Side-chain replacements in a nanobody against a louse thioredoxin-like protein

The target was thioredoxin domain-containing protein 17 from Phthiraptera.

Target sequence: MVTEVHVDGYDALNELLHSLNPETKLVLYFAGQVNDKGENWCPDCQAAEPIVKEVLEECSKKNFTFIHVSVGSREEWKDPNCKFRTDERFKLTSVPTLIKFHSVERLNDIECQDKENIRMLFEDL

Starting nanobody, numbered sequentially along the chain: EVQLVESGGGVVQPGGSLRLSCAASGSVSSKRKMAWYRQAPGKQRELVALIFRNGAANSADSVKGRFTISRVNAKDTVYLQMNSLRPEDTALYYCYMLQRRGGEASRYWGQGTLVTVSS

This is the structural model for those sequences.
């Protein structure tokens, strides 16, 4: 069973990560903020969202935590001092980004629209 | 079934370079990811670098900037370019493949190729 969590912003993510068991298997999904209509300011995030959701639904027999992280507004994301860009654990250069936490495995930007890439990312959890 | 054959290991001085190759043969699927793992004596096997079928690639922090995984699209072959080698890189290096066929995943390991870095 996959545990799905949504956090908004860097501080909320950092607090959540500190509260988790160190042995918890984590996938982080970073995307732009959505408005009240469910629209993401990031077109690649908008395209990736249904694909990521579909693959998550295929993972009923897997046991990991999936954290959907909003990086905030487009203006907040474009700031070169954005903590998601500077934190050594993430070092984001684009959204959307999928990171298998404590692993070399990550998918950036358009790579998150390839359903088979996402399946491969989740397979060895 | 798939077979993975590693080559390119050997003895090299610190600061030297090696290029490892892994050729996959048999019933290879385009739906795959490939990786290099290494195991030093008395240590657990560790992931060194990984490449997805579309070319997305990453290396472990311990070798980032020194080791690069790559592939040749026309062949089912992946490479590990190893630069600025250090004695702590001494290990048996294994090729790994995960592939999916008909909705099922299968995992394959090569026999390993030995890399020795000695002064």
């Amino acid at each position: 069973m996959v545990t799905e969590v949504h956090v908004d912003g860097y501080d909320a993510l950092n607090e959540l990560l500190h509260s988790l068991n160190p042995e918890t298997k984590l996938v982080l999904y970073f995307a732009g903020q959505v408005n009240d209509k469910g629209e993401n300011w990031c077109p690649d995030c908008q395209a990736a969202e249904p694909i990521v959701k579909e693959v998550l639904e295929e993972c009923s027999k897997k046991n990991f935590t999936f954290i959907h992280v909003s990086v905030g507004s487009r203006e907040e994301w474009k700031d070169p001092n954005c903590k998601f860009r500077t934190d050594e654990r993430f070092k984001l250069t684009s959204v959307p980004t999928l990171i298998k936490f404590h692993s070399v495995e990550r998918l950036n930007d358009i790579e998150c629209q390839d359903k088979e890439n996402i399946r491969m990312l989740f397979e060895d959890l | 079934e798939v077979q993975l054959v590693e080559s390119g290991g050997g003895v090299v001085q610190p600061g030297g370079s090696l290029r490892l190759s892994c050729a996959a043969s048999g019933s290879v699927s385009s739906k795959r990811k490939m990786a290099w793992y290494r195991q030093a004596p008395g240590k657990q096997r560790e992931l060194v670098a990984l490449i997805f079928r579309n070319g997305a690639a990453n290396s472990a922090d311990s070798v980032k900037g020194r080791f690069t995984i790559s592939r040749v699209n026309a062949k089912d072959t992946v490479y590990l370019q190893m630069n600025s080698l250090r004695p702590e890189d001494t290990a048996l290096y294994y090729c790994y493949m995960l592939q999916r066929r008909g909705g099922e995943a299968s995992r394959y390991w090569g026999q390993g190729t030995l890399v020795t870095v000695s002064s």

All structures and binding effects described here were computed, and none was measured.

The first design combined R32K in the nanobody's CDR1 with R100N in CDR3. R32 had only grazed target M120, whereas R100 had formed salt bridges with target E116 and E123 and rested against R119 and M120. Predicted affinity increased, and the pair became the baseline. K32 and N100 both made only glancing contacts, which did not explain the gain.

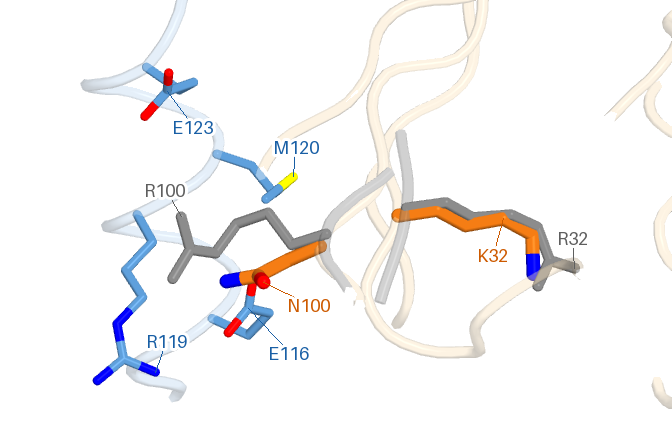
R32K and R100N near target E116, R119, M120 and E123, with old side chains gray, new ones orange and target residues blue. Here and below, any dashes link polar atoms that lie close in one sampled model; the discussion ignores those that don't recur across predictions.

In CDR2, A56V replaced an alanine lying against target E111. It was predicted to boost binding and joined the baseline. Valine touched the same residue, and its two extra methyl groups probably filled the space more snugly.

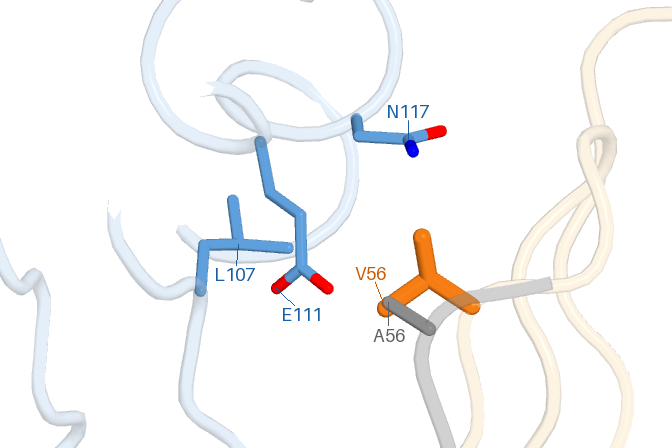
A56V beside target L107, E111 and N117.

K33F changed a CDR1 lysine that formed salt bridges with target E105 and D124 and a hydrogen bond to the M120 backbone. Predicted affinity decreased sharply, so lysine stayed. The phenyl ring merely leaned on E105. Losing a positive charge between two carboxylates likely outweighed any relief from repulsion by target K100.

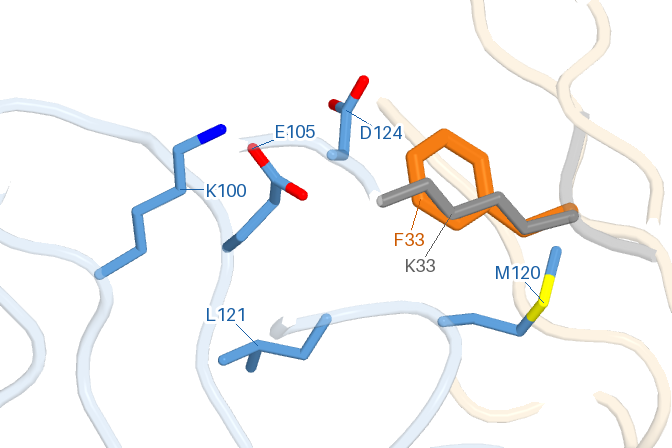
K33F among target K100, E105, M120 and D124.

N100R returned arginine to a position where asparagine only brushed target E116 and M120. This design was a better predicted binder and became the baseline. R100 again bridged target E116 and E123, apparently outweighing the like charge of nearby R119. This suggested that the first design's gain came from R32K, although that replacement was never tested alone.

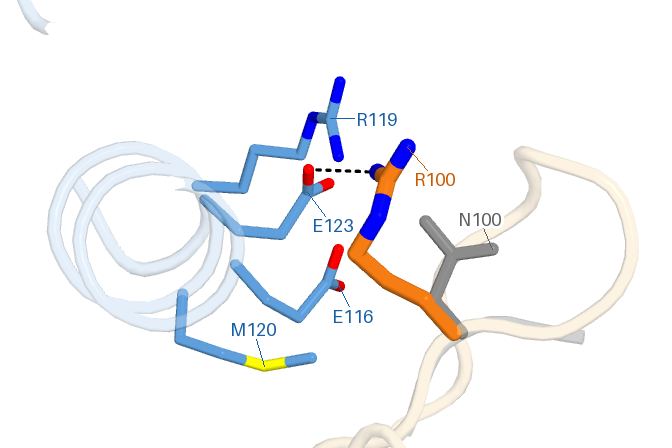
N100R with target E116, R119, M120 and E123.

L50E replaced a CDR2 leucine nestled against target V104 and E105. By the model, the design was far less likely to bind, and it was dropped. E50 put a negative charge beside target E105, probably repelling it, and binder K33 lost its backbone hydrogen bond.

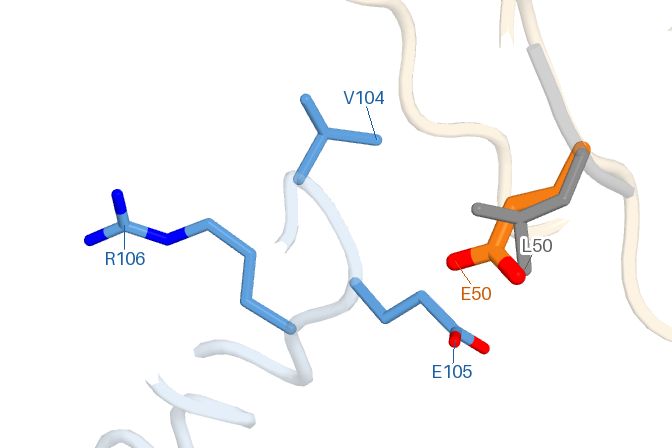
L50E near target V104, E105 and R106.

L50K placed the opposite charge at the same site by target V104 and E105. It was predicted to diminish binding greatly, and leucine remained. The model could not place this binder reliably, so no contacts could be read. Taken together, the two replacements suggested a need for an uncharged, hydrophobic side chain.

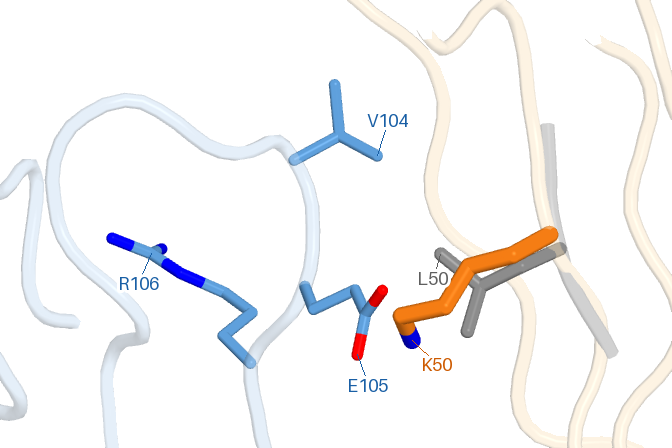
L50K near target V104, E105 and R106.

F52W enlarged the CDR2 ring that sat against target E105, L107, N117 and M120. Predicted affinity decreased, leaving the baseline unchanged. Tryptophan reached target L121 but gave up E105, so the larger ring may have fitted this partly hydrophobic patch less well.

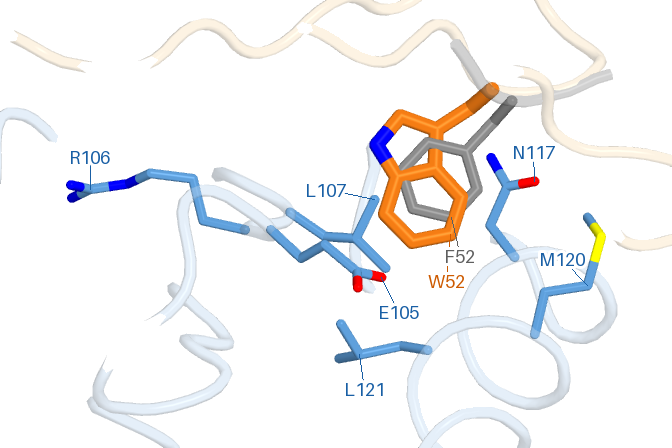
F52W among target E105, L107, N117, M120 and L121.

R53N and N58D came together in CDR2. R53 had formed a salt bridge with target D114 and touched E116, while N58 had met target V104 and E105 and hydrogen-bonded to the R106 backbone. The result was a much poorer predicted binder and was set aside. N53 lost the salt bridge, and D58 kept the hydrogen bond but lost contact with E105. Either replacement could have been responsible.

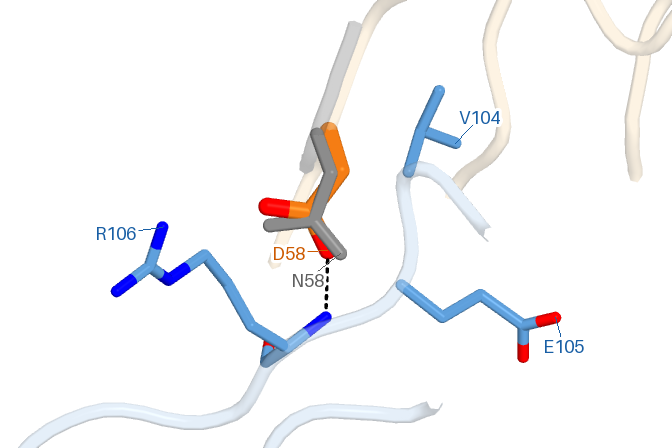
N58D beside target V104, E105 and R106.

F52I exchanged the ring lying on target E105, L107, N117 and M120 for a branched aliphatic chain. A large decrease in predicted affinity followed, and phenylalanine was kept. Isoleucine only skimmed target E105 and R106, while binder R53 and N54 lost their bonds to target D114. The ring probably both covered the patch and positioned its loop.

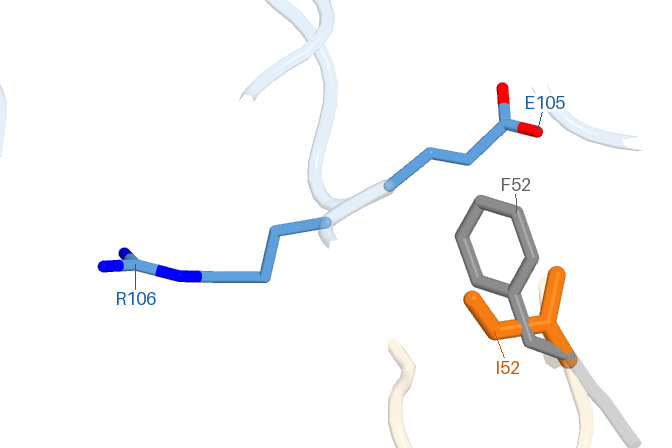
F52I near target E105 and R106, with the old binder laid onto the new pose.

R53E reversed the charge of the arginine that paired with target D114 and touched E116. Predicted affinity was essentially unchanged, and the baseline kept arginine. E53 made no lasting contact with the target, which suggested that the salt bridge was dispensable and that glutamate could turn away from these acids.

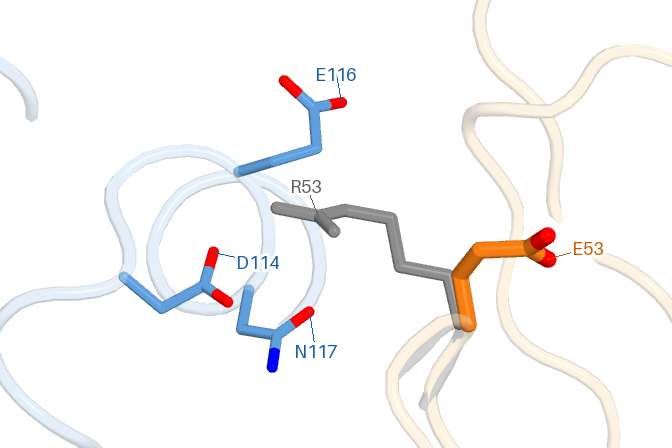
R53E with target D114, E116 and N117.

F52N put a small polar amide in place of the ring contacting target E105, L107, N117 and M120. It was predicted to diminish binding and was not kept. N52 hydrogen-bonded to N117, perhaps recovering part of what the lost packing had provided, which isoleucine's side chain could not do.

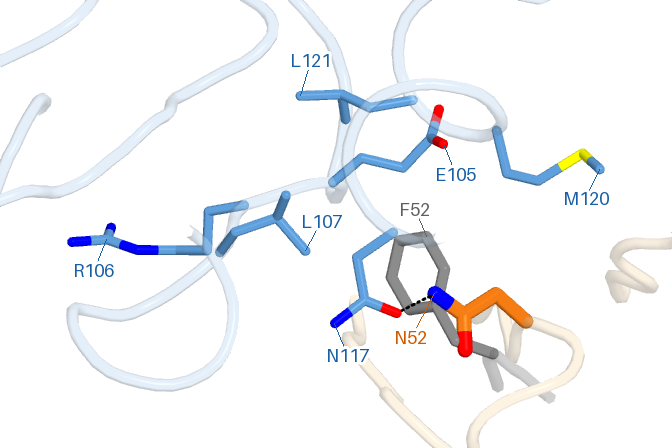
F52N among target E105, L107, N117 and M120.

In CDR3, Y96F removed the hydroxyl from a tyrosine hydrogen-bonded to target D124. The design was about as likely to bind, by the model, and tyrosine stayed. F96 had no persistent target contact, and binder R107 lost its bonds to target E123 and D124. These polar links may have added little because water competes for the same groups.

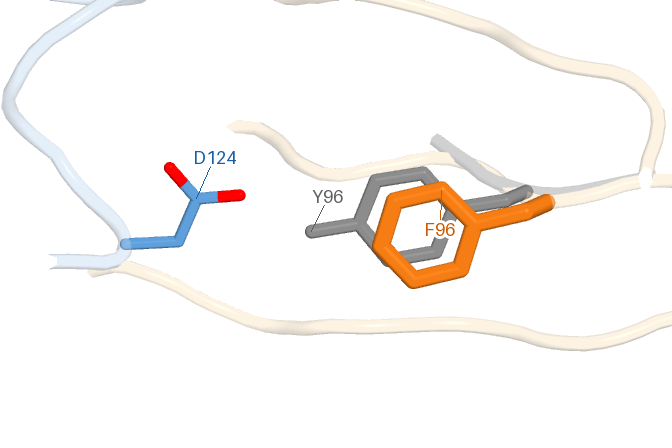
Y96F beside target D124.

V56A trimmed the valine resting on target E111 back to alanine. Predicted affinity decreased steeply, so valine was retained. Alanine still touched E111, but binder K33 and F52 no longer pressed against target E105, and binder N54 lost its hydrogen bond to target D114. Valine's bulk may therefore have helped to seat neighbouring residues.

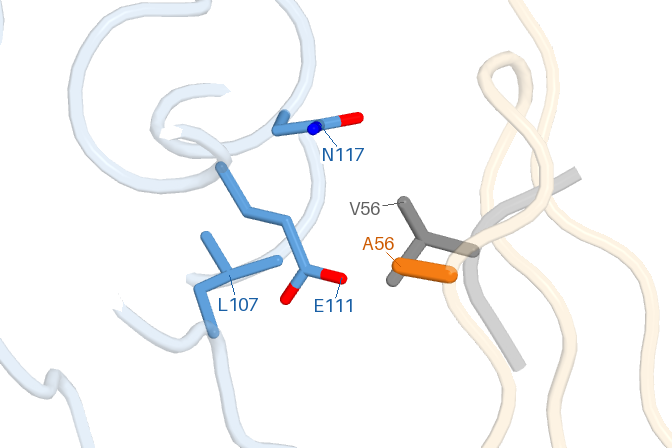
V56A beside target L107, E111 and N117.

Another design paired N58D with A105N in CDR3. Binder N58 had contacted target V104, E105 and the R106 backbone, and binder A105 had lain against target E123. The pair was predicted to diminish binding greatly and was discarded. N105 gained a hydrogen bond to E123, but D58 kept only its contact with V104. Both designs containing D58 fared badly, hinting at repulsion by target E105, though neither isolated that replacement.

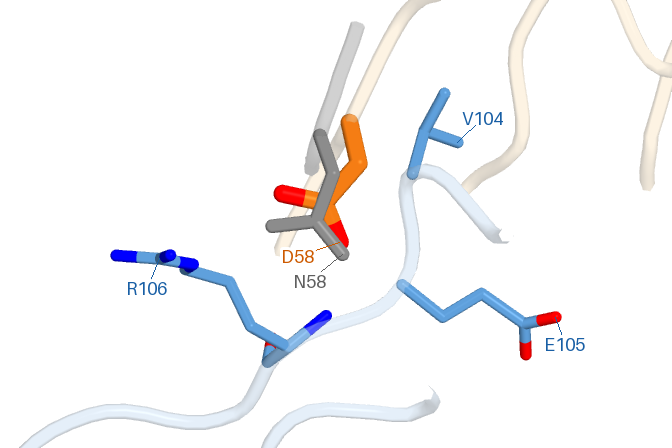
N58D with target V104, E105 and R106.

V56Y introduced a large aromatic side chain where valine met target E111. This made a far poorer predicted binder, and the baseline stood. Tyrosine still touched E111, but binder K33 sat less closely against target E105, and binder R107 approached the like charge of target K62. The extra bulk may have shifted the whole nanobody.

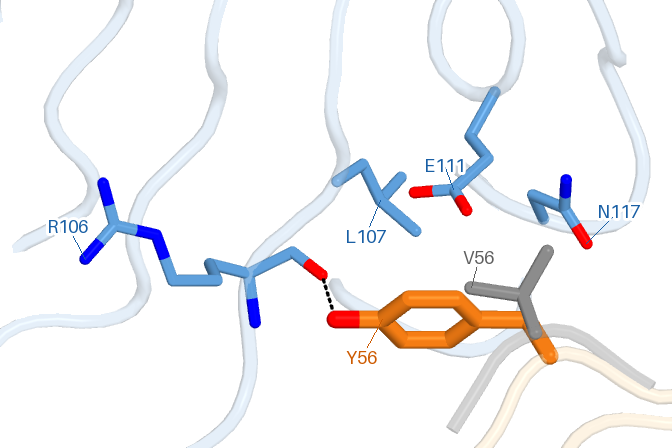
V56Y near target R106, L107, E111 and N117.

R53H was combined with V56A, changing the arginine next to target D114 and E116 and the valine on target E111. Predicted affinity decreased, and neither replacement was adopted. H53 hydrogen-bonded to target D114 and N117, and A56 still met E111, but binder K33 and F52 again lost their packing against target E105. The decrease was smaller than with V56A alone, so histidine may have partly compensated.

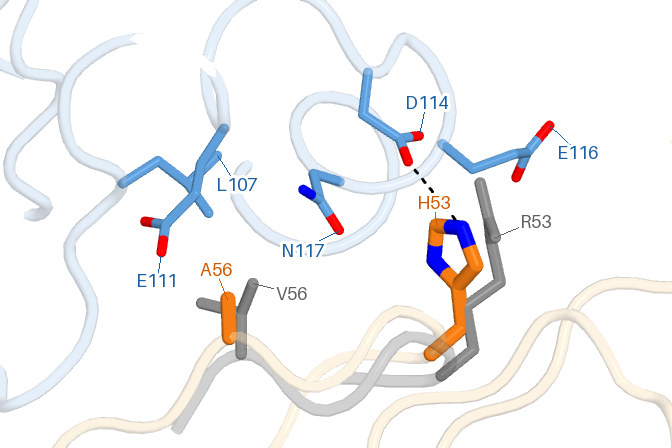
R53H and V56A with target E111, D114, E116 and N117.

The best design overall carried R32K and A56V, with R100 restored. It was a far better predicted binder than the starting nanobody, and its interface was modelled with confidence.

Final sequence: EVQLVESGGGVVQPGGSLRLSCAASGSVSSKKKMAWYRQAPGKQRELVALIFRNGVANSADSVKGRFTISRVNAKDTVYLQMNSLRPEDTALYYCYMLQRRGGEASRYWGQGTLVTVSS

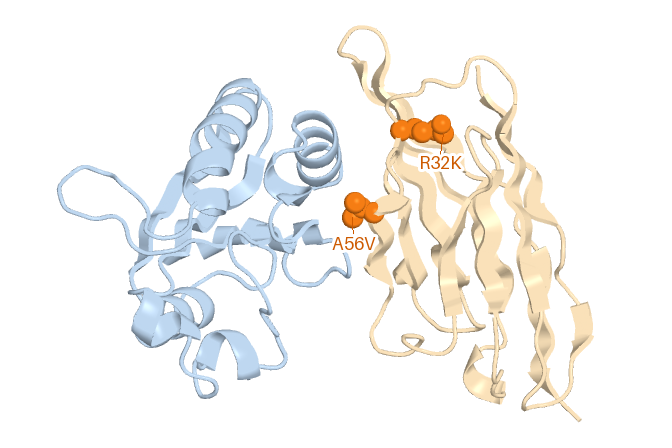
The final complex, with the target pale blue, the binder pale orange and side chains that differ from the start as orange spheres.

Against this largely acidic site, the predictions favored positive side chains that each reached a pair of carboxylates: binder K33 between target E105 and D124, and binder R100 between target E116 and E123. Lysine at binder position 32 accompanied a gain, for reasons the contacts left unclear. In CDR2, they favored hydrophobic residues of a particular size: leucine at 50 against target V104 and E105, phenylalanine at 52 over target L107 and M120, and valine at 56 against target E111. Neutral asparagine appeared the safer choice at binder position 58, whereas positions 53 and 96 tolerated the loss of their polar bonds.

The predictions disfavored a charge of either sign at binder position 50, phenylalanine at 33, the larger and smaller alternatives tried at 52 and 56, and probably an acid at 58.